# Shaping a nanobody against a bacterial DUF5615 protein

The surface this nanobody covers is a helical stretch of a bacterial DUF5615 domain-containing protein, together with the loops on either side. It mixes hydrophobic side chains with polar and acidic ones.

Target sequence: MKLLANENFPLKSIVYLQNGGFDITSIGAEHSSIKDFEVMTIAINEERTILTFDRDYGELIFKHNYKPPKGVIYLRLEKYSADEPGRLIEELVSSNQYIFDGALTVLDERGIRQRKY

Starting nanobody: EVQLVESGGGLVQAGGSLRLSCAASGSISGALGVGWYRQAPGKQRVVVASIFLGDSILYSNSVKGRFTISRDNAKNTVYLQMNSLKPEDTAVYYCWLLGAEQRSYWGQGTQVTVSS

In silico complex, binder last:
Amino acid sequence: MKLLANENFPLKSIVYLQNGGFDITSIGAEHSSIKDFEVMTIAINEERTILTFDRDYGELIFKHNYKPPKGVIYLRLEKYSADEPGRLIEELVSSNQYIFDGALTVLDERGIRQRKY
Amino acid sequence: EVQLVESGGGLVQAGGSLRLSCAASGSISGALGVGWYRQAPGKQRVVVASIFLGDSILYSNSVKGRFTISRDNAKNTVYLQMNSLKPEDTAVYYCWLLGAEQRSYWGQGTQVTVSS
């Protein structure tokens, strides 16, 4: 599974996922000022699932008609250790219970919800 | 469907310059993004430079200050001016375009070889 983490995704979580064998690219490692629209363009072009803490991705999808084919996973967490997002993503993906393609997947303390686009 | 054809690659000594061109068979003015990736032997294809809708430009850190991306919408052509070339810039350079329909198109690639 090919992943694209936006600039706010914790470095310890990126390393955790890399050590778990995930193909993950970090926007924060390349450029710190990239806009969400530009992240969307990269994800579409590279066929990556977006990992983000940024709520604005829902608006890009449903209001502005961006349809990244590999989907977006939006983590809505208030408190977490730096490796915890990586552990949650690994658990979510390894469960094989969800199809991320064409969906906005919201992960929070209440569970997992998906909205297809 | 859009076809992309790269040209301008070749062999150059370190410190030299090359200018790559990418001719598109259709309009590039409405594209969500256009630009260049490169692939060194045994490596993954990585971004070099991109022009996004609204004319914002992104360079990889390894080429910033040495490479300049530009486009001519009237000619449906994207350019990459490569100055101060280094042996580590040796790669196949691919033009790409993300159409307004959110579909990716790729060129066949052009070889750039930088000798020391």

All structures here are models, and every effect on binding is a computed judgment of the modelled interface, not a measurement. Residues are numbered sequentially along each chain, not by an antibody scheme.

At the start, the binder's CDR2 meets the target's H31, E38, T41 and I42. CDR3 lies against the target's T41, I44, N45 and the loop around Y66, while framework residues reach its N45 and E46. Each round makes one or more swaps in the binder and compares the result with the baseline, the best design so far.

## Round 1: L58G

L58G is predicted to diminish binding sharply. In the baseline, this CDR2 leucine rests against the target's H31. Glycine removes the side chain and makes the backbone more flexible, and the variant has no reliable docked position. The leucine's packing may help hold this edge of the interface in place.

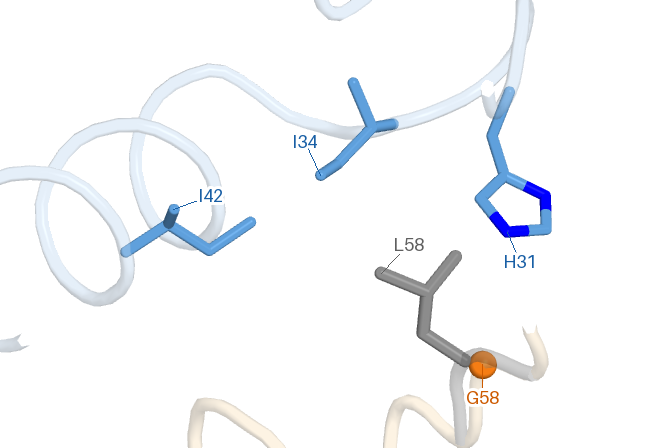
L58G is laid onto the earlier pose near target H31, I34 and I42, with the old side chain gray, the new residue orange and target residues blue. The close-ups each come from a single predicted structure, whose polar contacts are dashed; the text counts only contacts that most of the models share.

## Round 2: L58Y

A large drop in predicted binding follows L58Y. Tyrosine could in principle stack with the target's H31, yet the model cannot place this variant with confidence. A long, rigid ring is probably a poor fit where the branched leucine sits. The starting design remains the baseline.

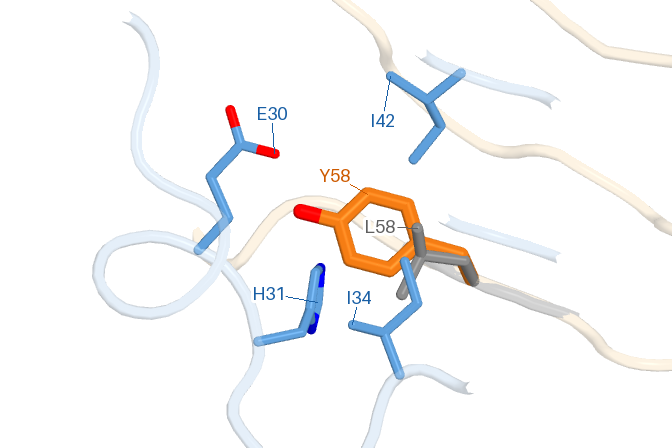
L58Y is overlaid on the earlier pose beside target E30, H31, I34 and I42.

## Round 3: F52T

F52T is predicted to diminish binding greatly. The binder's F52, in CDR2, lies across the target's E38, T41 and I42, about one turn of helix. Small, polar threonine could cover little of that surface, which may be why no dependable pose emerges.

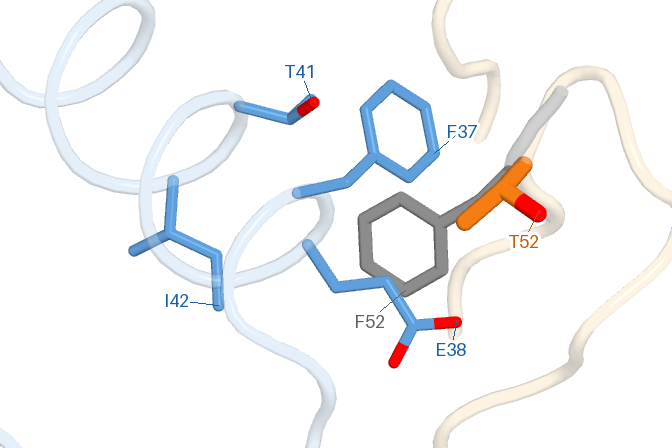
F52T is set on the earlier pose with target F37, E38, T41 and I42.

## Round 4: Y59R+L98W

Together, Y59R+L98W are predicted to diminish binding severely. The binder's Y59 only grazes the target's H31, whereas its L98, in CDR3, sits against the target's T41 and I44. The pair leaves the pose uncertain. Tryptophan may crowd the helix, but the new arginine charge arrives with it, so neither swap can be blamed alone.

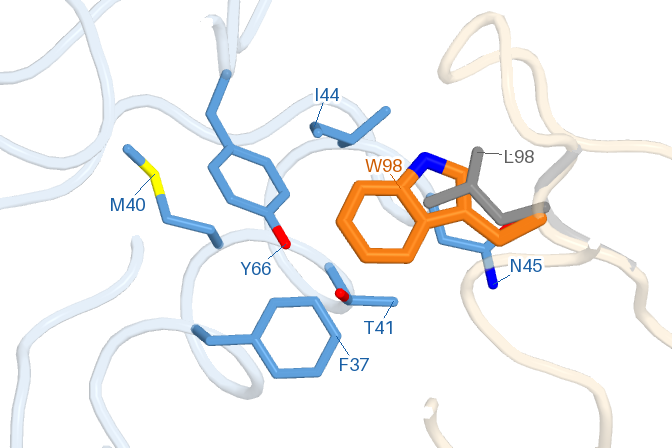
L98W is laid onto the earlier pose among target F37, M40, T41, I44, N45 and Y66.

## Round 5: F52Y

With F52Y, predicted binding falls steeply. The swap adds only a hydroxyl to the ring that covers the target's E38, T41 and I42, but confidence in the pose disappears. The hydroxyl may lack either room or a hydrogen-bond partner to offset its burial.

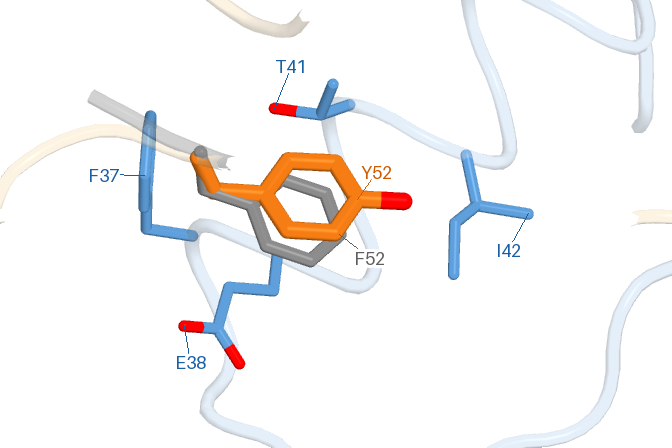
F52Y is superimposed on the earlier pose near target F37, E38, T41 and I42.

## Round 6: L32W+G99T

L32W+G99T is predicted to boost binding. The CDR1 leucine only brushes the target's T41 and Y66, while the larger tryptophan settles against its I44 and Y66. Binder position 99 makes no lasting contact before or after. The binder's Q102 trades packing on target I44 and Y66 for K67, and its Q44 gains a hydrogen bond to target D23.

An indole ring suits these hydrophobic and aromatic partners, though threonine might also help by stiffening CDR3, and the pair does not separate those effects. Both swaps enter the baseline.

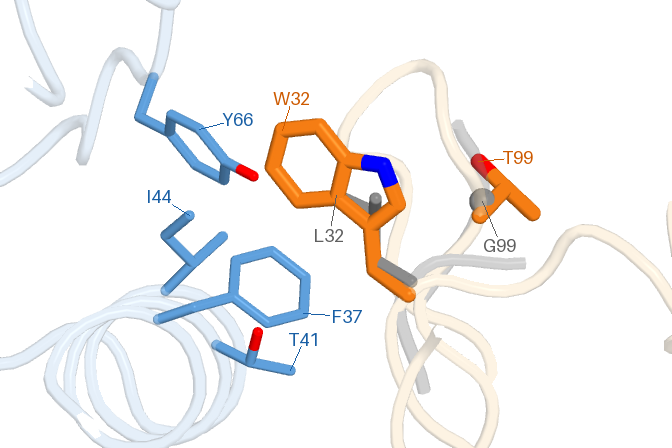
L32W+G99T is shown with target F37, T41, I44 and Y66.

## Round 7: L97T

L97T is predicted to diminish binding. This CDR3 leucine scarcely reaches the target's N45, and threonine has no steady contact. Elsewhere, the binder's Y37 and Q44 lose hydrogen bonds to target N45 and D23, respectively, and its L58 leaves target H31. The leucine may therefore matter indirectly, by supporting the binder's own shape.

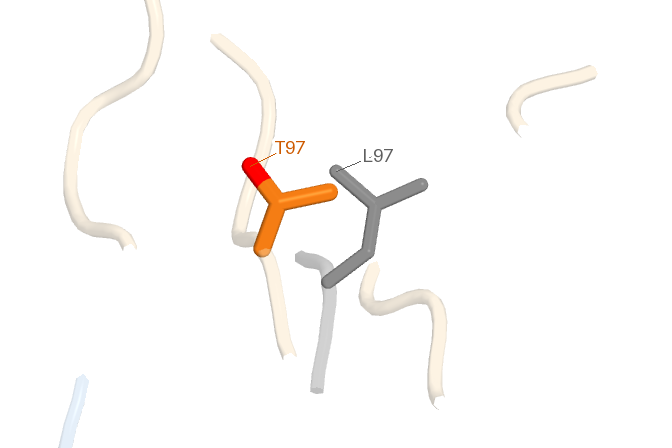
L97T is shown with no target residue near enough to draw.

## Round 8: L58T

Predicted binding declines with L58T. In the current baseline, the leucine touches both H31 and I34 of the target, but threonine merely skims its E38. The binder's F52 moves from target I42 toward F37, among other rearrangements. Threonine is branched like leucine, but seems too short and polar to replace it.

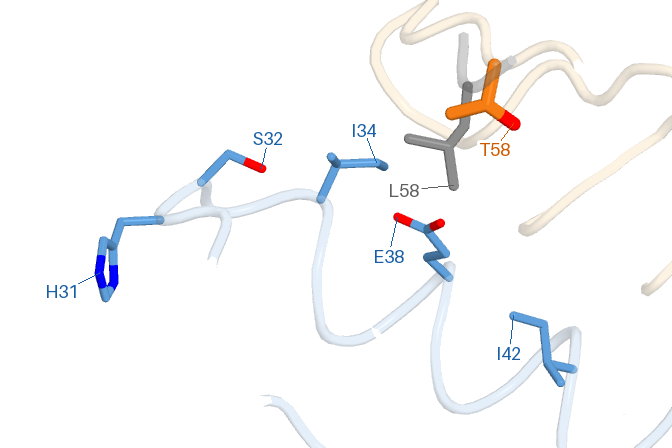
L58T appears beside target H31, S32, I34, E38 and I42.

## Round 9: A100E

A100E is predicted to diminish binding substantially. Neither side chain at this CDR3 position makes a steady target contact. Even so, the binder loses the hydrogen bonds from Y37 to target N45 and from the Y59 backbone to target H31, along with L58's packing on target I34. An added negative charge may be unwelcome near an acidic helix, but the contacts offer no direct explanation.

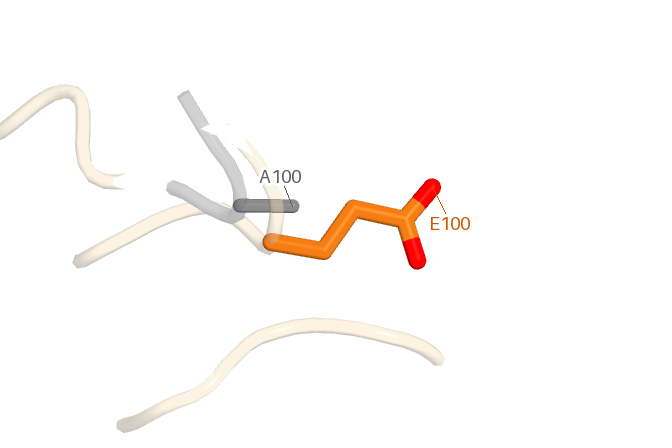
A100E is shown with no target residue within drawing range.

## Round 10: Q102R

Q102R brings a large loss in predicted binding. The CDR3 glutamine lies against the target's K67 and hydrogen-bonds to its backbone. Arginine instead bonds to the backbone of target H64 and N65 and packs against N65. The pose shifts, and distant contacts break, including binder L58 with target I34. Arginine's greater length, or its positive charge near the target lysine, may unseat the binder despite the new bonds.

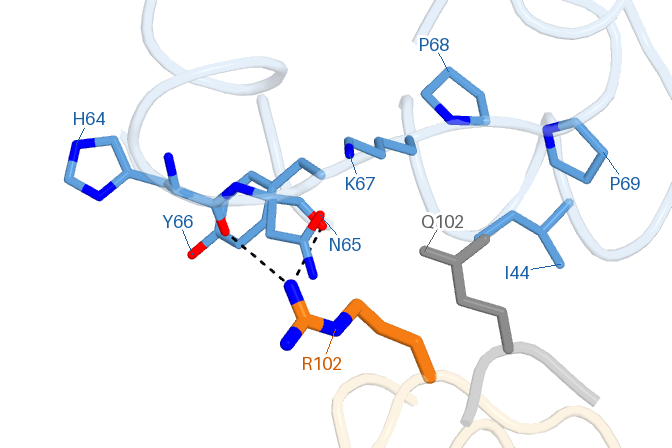
Q102R is shown by target I44 and the stretch from H64 to P69.

## Round 11: F52K

F52K is predicted to diminish binding drastically. Lysine could in principle form a salt bridge with the target's E38, but the model finds no convincing pose. A flexible, charged chain is apparently no substitute for a flat ring over target E38, T41 and I42.

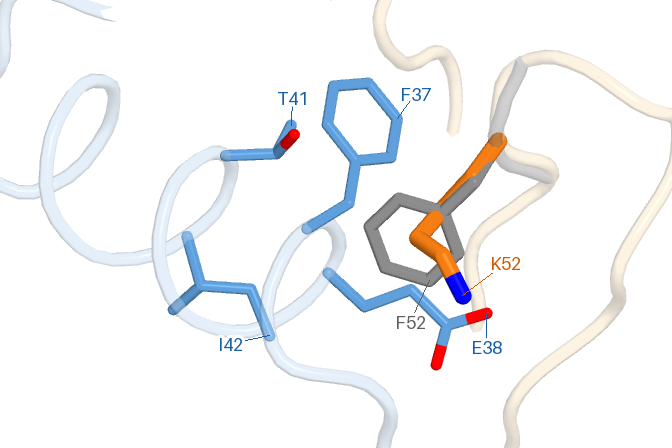
F52K is laid onto the earlier pose next to target F37, E38, T41 and I42.

## Round 12: W32Y+F52V

The pair W32Y+F52V is predicted to diminish binding heavily. It shrinks both the tryptophan on the target's I44 and Y66 and the phenylalanine on its helix, and no trustworthy pose remains. Earlier results at binder position 52 make valine a plausible cause, but the tyrosine's own effect is unknown.

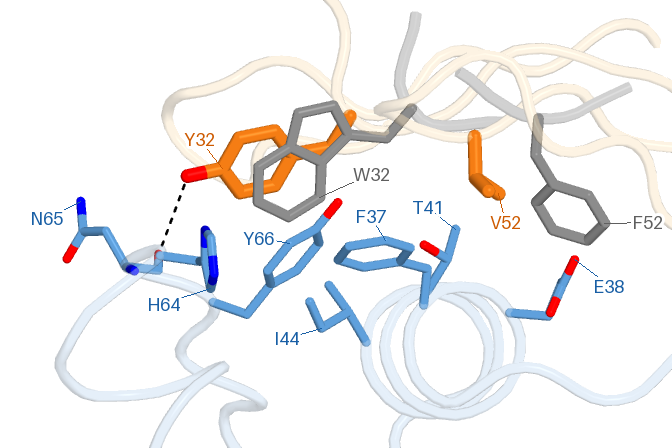
W32Y+F52V is shown with target residues including F37, E38, T41, I44 and Y66.

## Round 13: L58E

L58E, too, is predicted to diminish binding by a wide margin. It replaces packing on the target's H31 and I34 with a carboxylate close to the target's own acidic E38. The pose shifts, and the binder's F52 loses target I42. Charge repulsion probably compounds the loss of a hydrophobic contact.

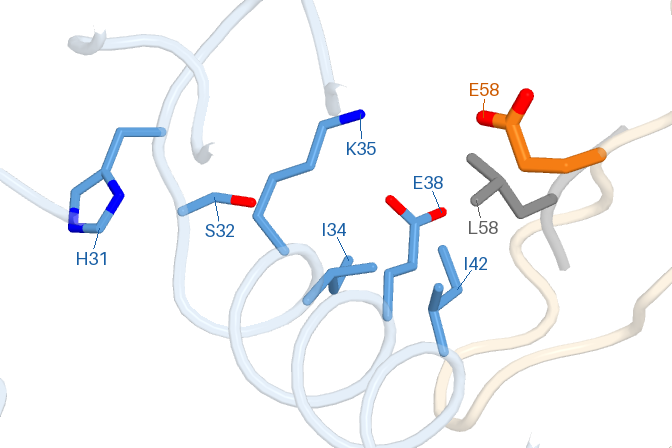
L58E is drawn with target H31, S32, I34, K35, E38 and I42.

## Round 14: Y59L

Y59L leaves predicted binding essentially unchanged. The tyrosine's backbone hydrogen bond to the target's H31 gives way to glancing contacts with its E30 and H31. Meanwhile, the binder's N61 meets target E30 and its Q102 regains target I44. The tyrosine ring appears dispensable, but the swap offers no advantage and is not kept.

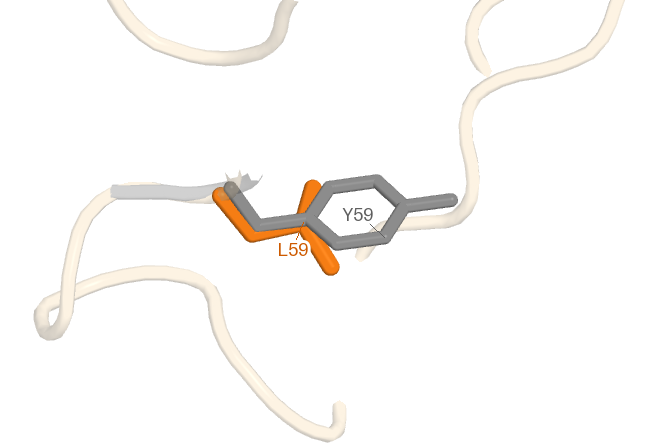
Y59L is shown with no target residue close enough to include.

## Round 15: L98V

L98V is predicted to boost binding. Valine keeps leucine's contacts with the target's T41 and I44, and the binder's Q102 now packs against I44 too. The shorter hydrophobic side chain may let CDR3 sit more snugly on the helix.

The gain comes despite lost hydrogen bonds from binder Y37, Q44 and Y59 to target N45, D23 and H31, respectively. Their loss alone is thus unlikely to explain earlier declines. V98 joins W32 and T99 in the baseline.

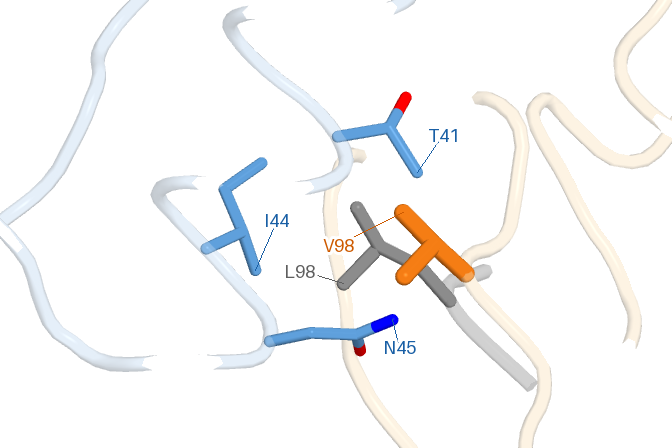
L98V is shown against target T41, I44 and N45.

## Round 16: F52W

F52W is predicted to diminish binding markedly. Tryptophan keeps an aromatic face for the target's E38, T41 and I42, yet the variant cannot be docked with confidence. As with tyrosine, the likely difficulty is a larger, partly polar ring in a space that suits phenylalanine.

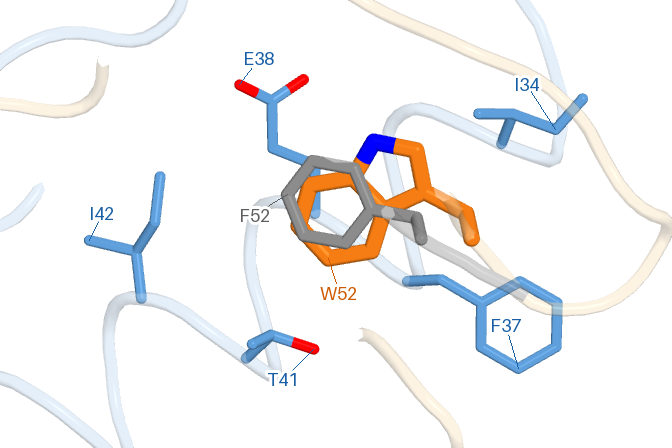
F52W is overlaid on the earlier pose with target I34, F37, E38, T41 and I42.

## Round 17: F52S

Predicted binding drops far below the baseline with F52S. Serine makes only faint contact with the target's F37 and E38, giving up the ring's hold on T41 and I42. The binder's L58 moves from target H31 to E38, and its S56 loses a hydrogen bond to E38. The phenyl ring seems both to cover the helix and to position its CDR2 neighbours.

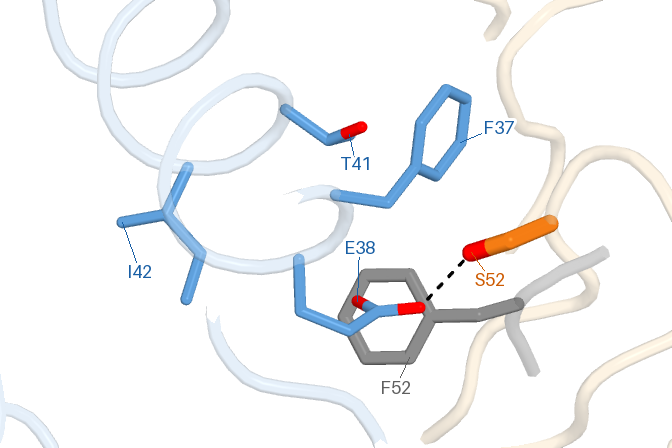
F52S is shown near target F37, E38, T41 and I42.

## Round 18: L53Y

L53Y is predicted to boost binding. Both side chains at this CDR2 position lie against the target's F37, but tyrosine offers a ring-to-ring contact that may fit better. That benefit appears to outweigh the loss of binder F52's contact with target I42 and binder S56's hydrogen bond to target E38. The swap is kept.

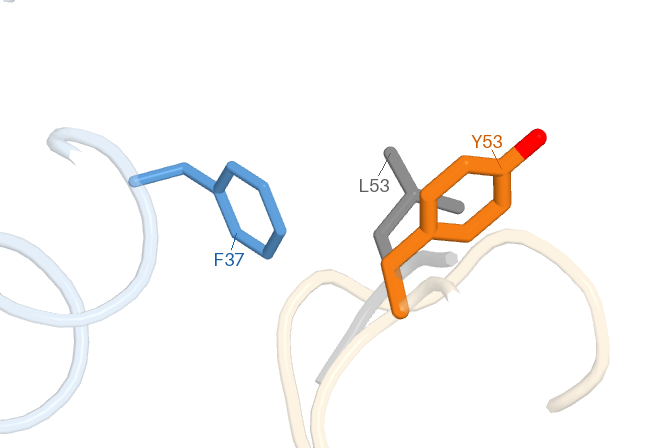
L53Y is shown beside target F37.

## What this target asks of a binder

The best design carries L32W+L53Y+L98V+G99T. Its modelled interface is confident, and it is predicted to bind far better than the starting nanobody.

Final nanobody: EVQLVESGGGLVQAGGSLRLSCAASGSISGAWGVGWYRQAPGKQRVVVASIFYGDSILYSNSVKGRFTISRDNAKNTVYLQMNSLKPEDTAVYYCWLVTAEQRSYWGQGTQVTVSS

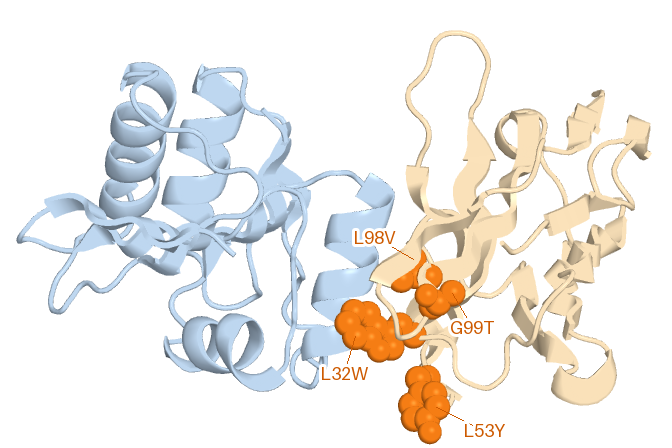
The whole final complex is shown with the target pale blue, the binder pale orange and side chains that differ from the start as orange spheres.

The predictions favor closely fitted hydrophobic side chains along the target's helix. At binder position 52, phenylalanine covers target E38 and T41, and no replacement tried matches it. Position 58 favors leucine against target H31, position 53 tyrosine against target F37, and position 98 a compact valine against target T41 and I44. Tryptophan at 32 lies against target F37, M40 and Y66 in the final model, though its predicted benefit is only seen together with T99.

Binder position 102 favors neutral glutamine over arginine. It packs against target M40, I44 and Y66 and hydrogen-bonds to the backbone of N65 and K67. The binder's Y37, W96 and W106 surround target N45, with Y37 also bonding to target E46, but these three are untested by swaps.

The predictions argue against shrinking or enlarging binder residues 52 and 58, putting threonine at 97, or adding charge at 52, 58, 100 or 102. Overall, they favor well-fitted packing over the preservation of every hydrogen bond.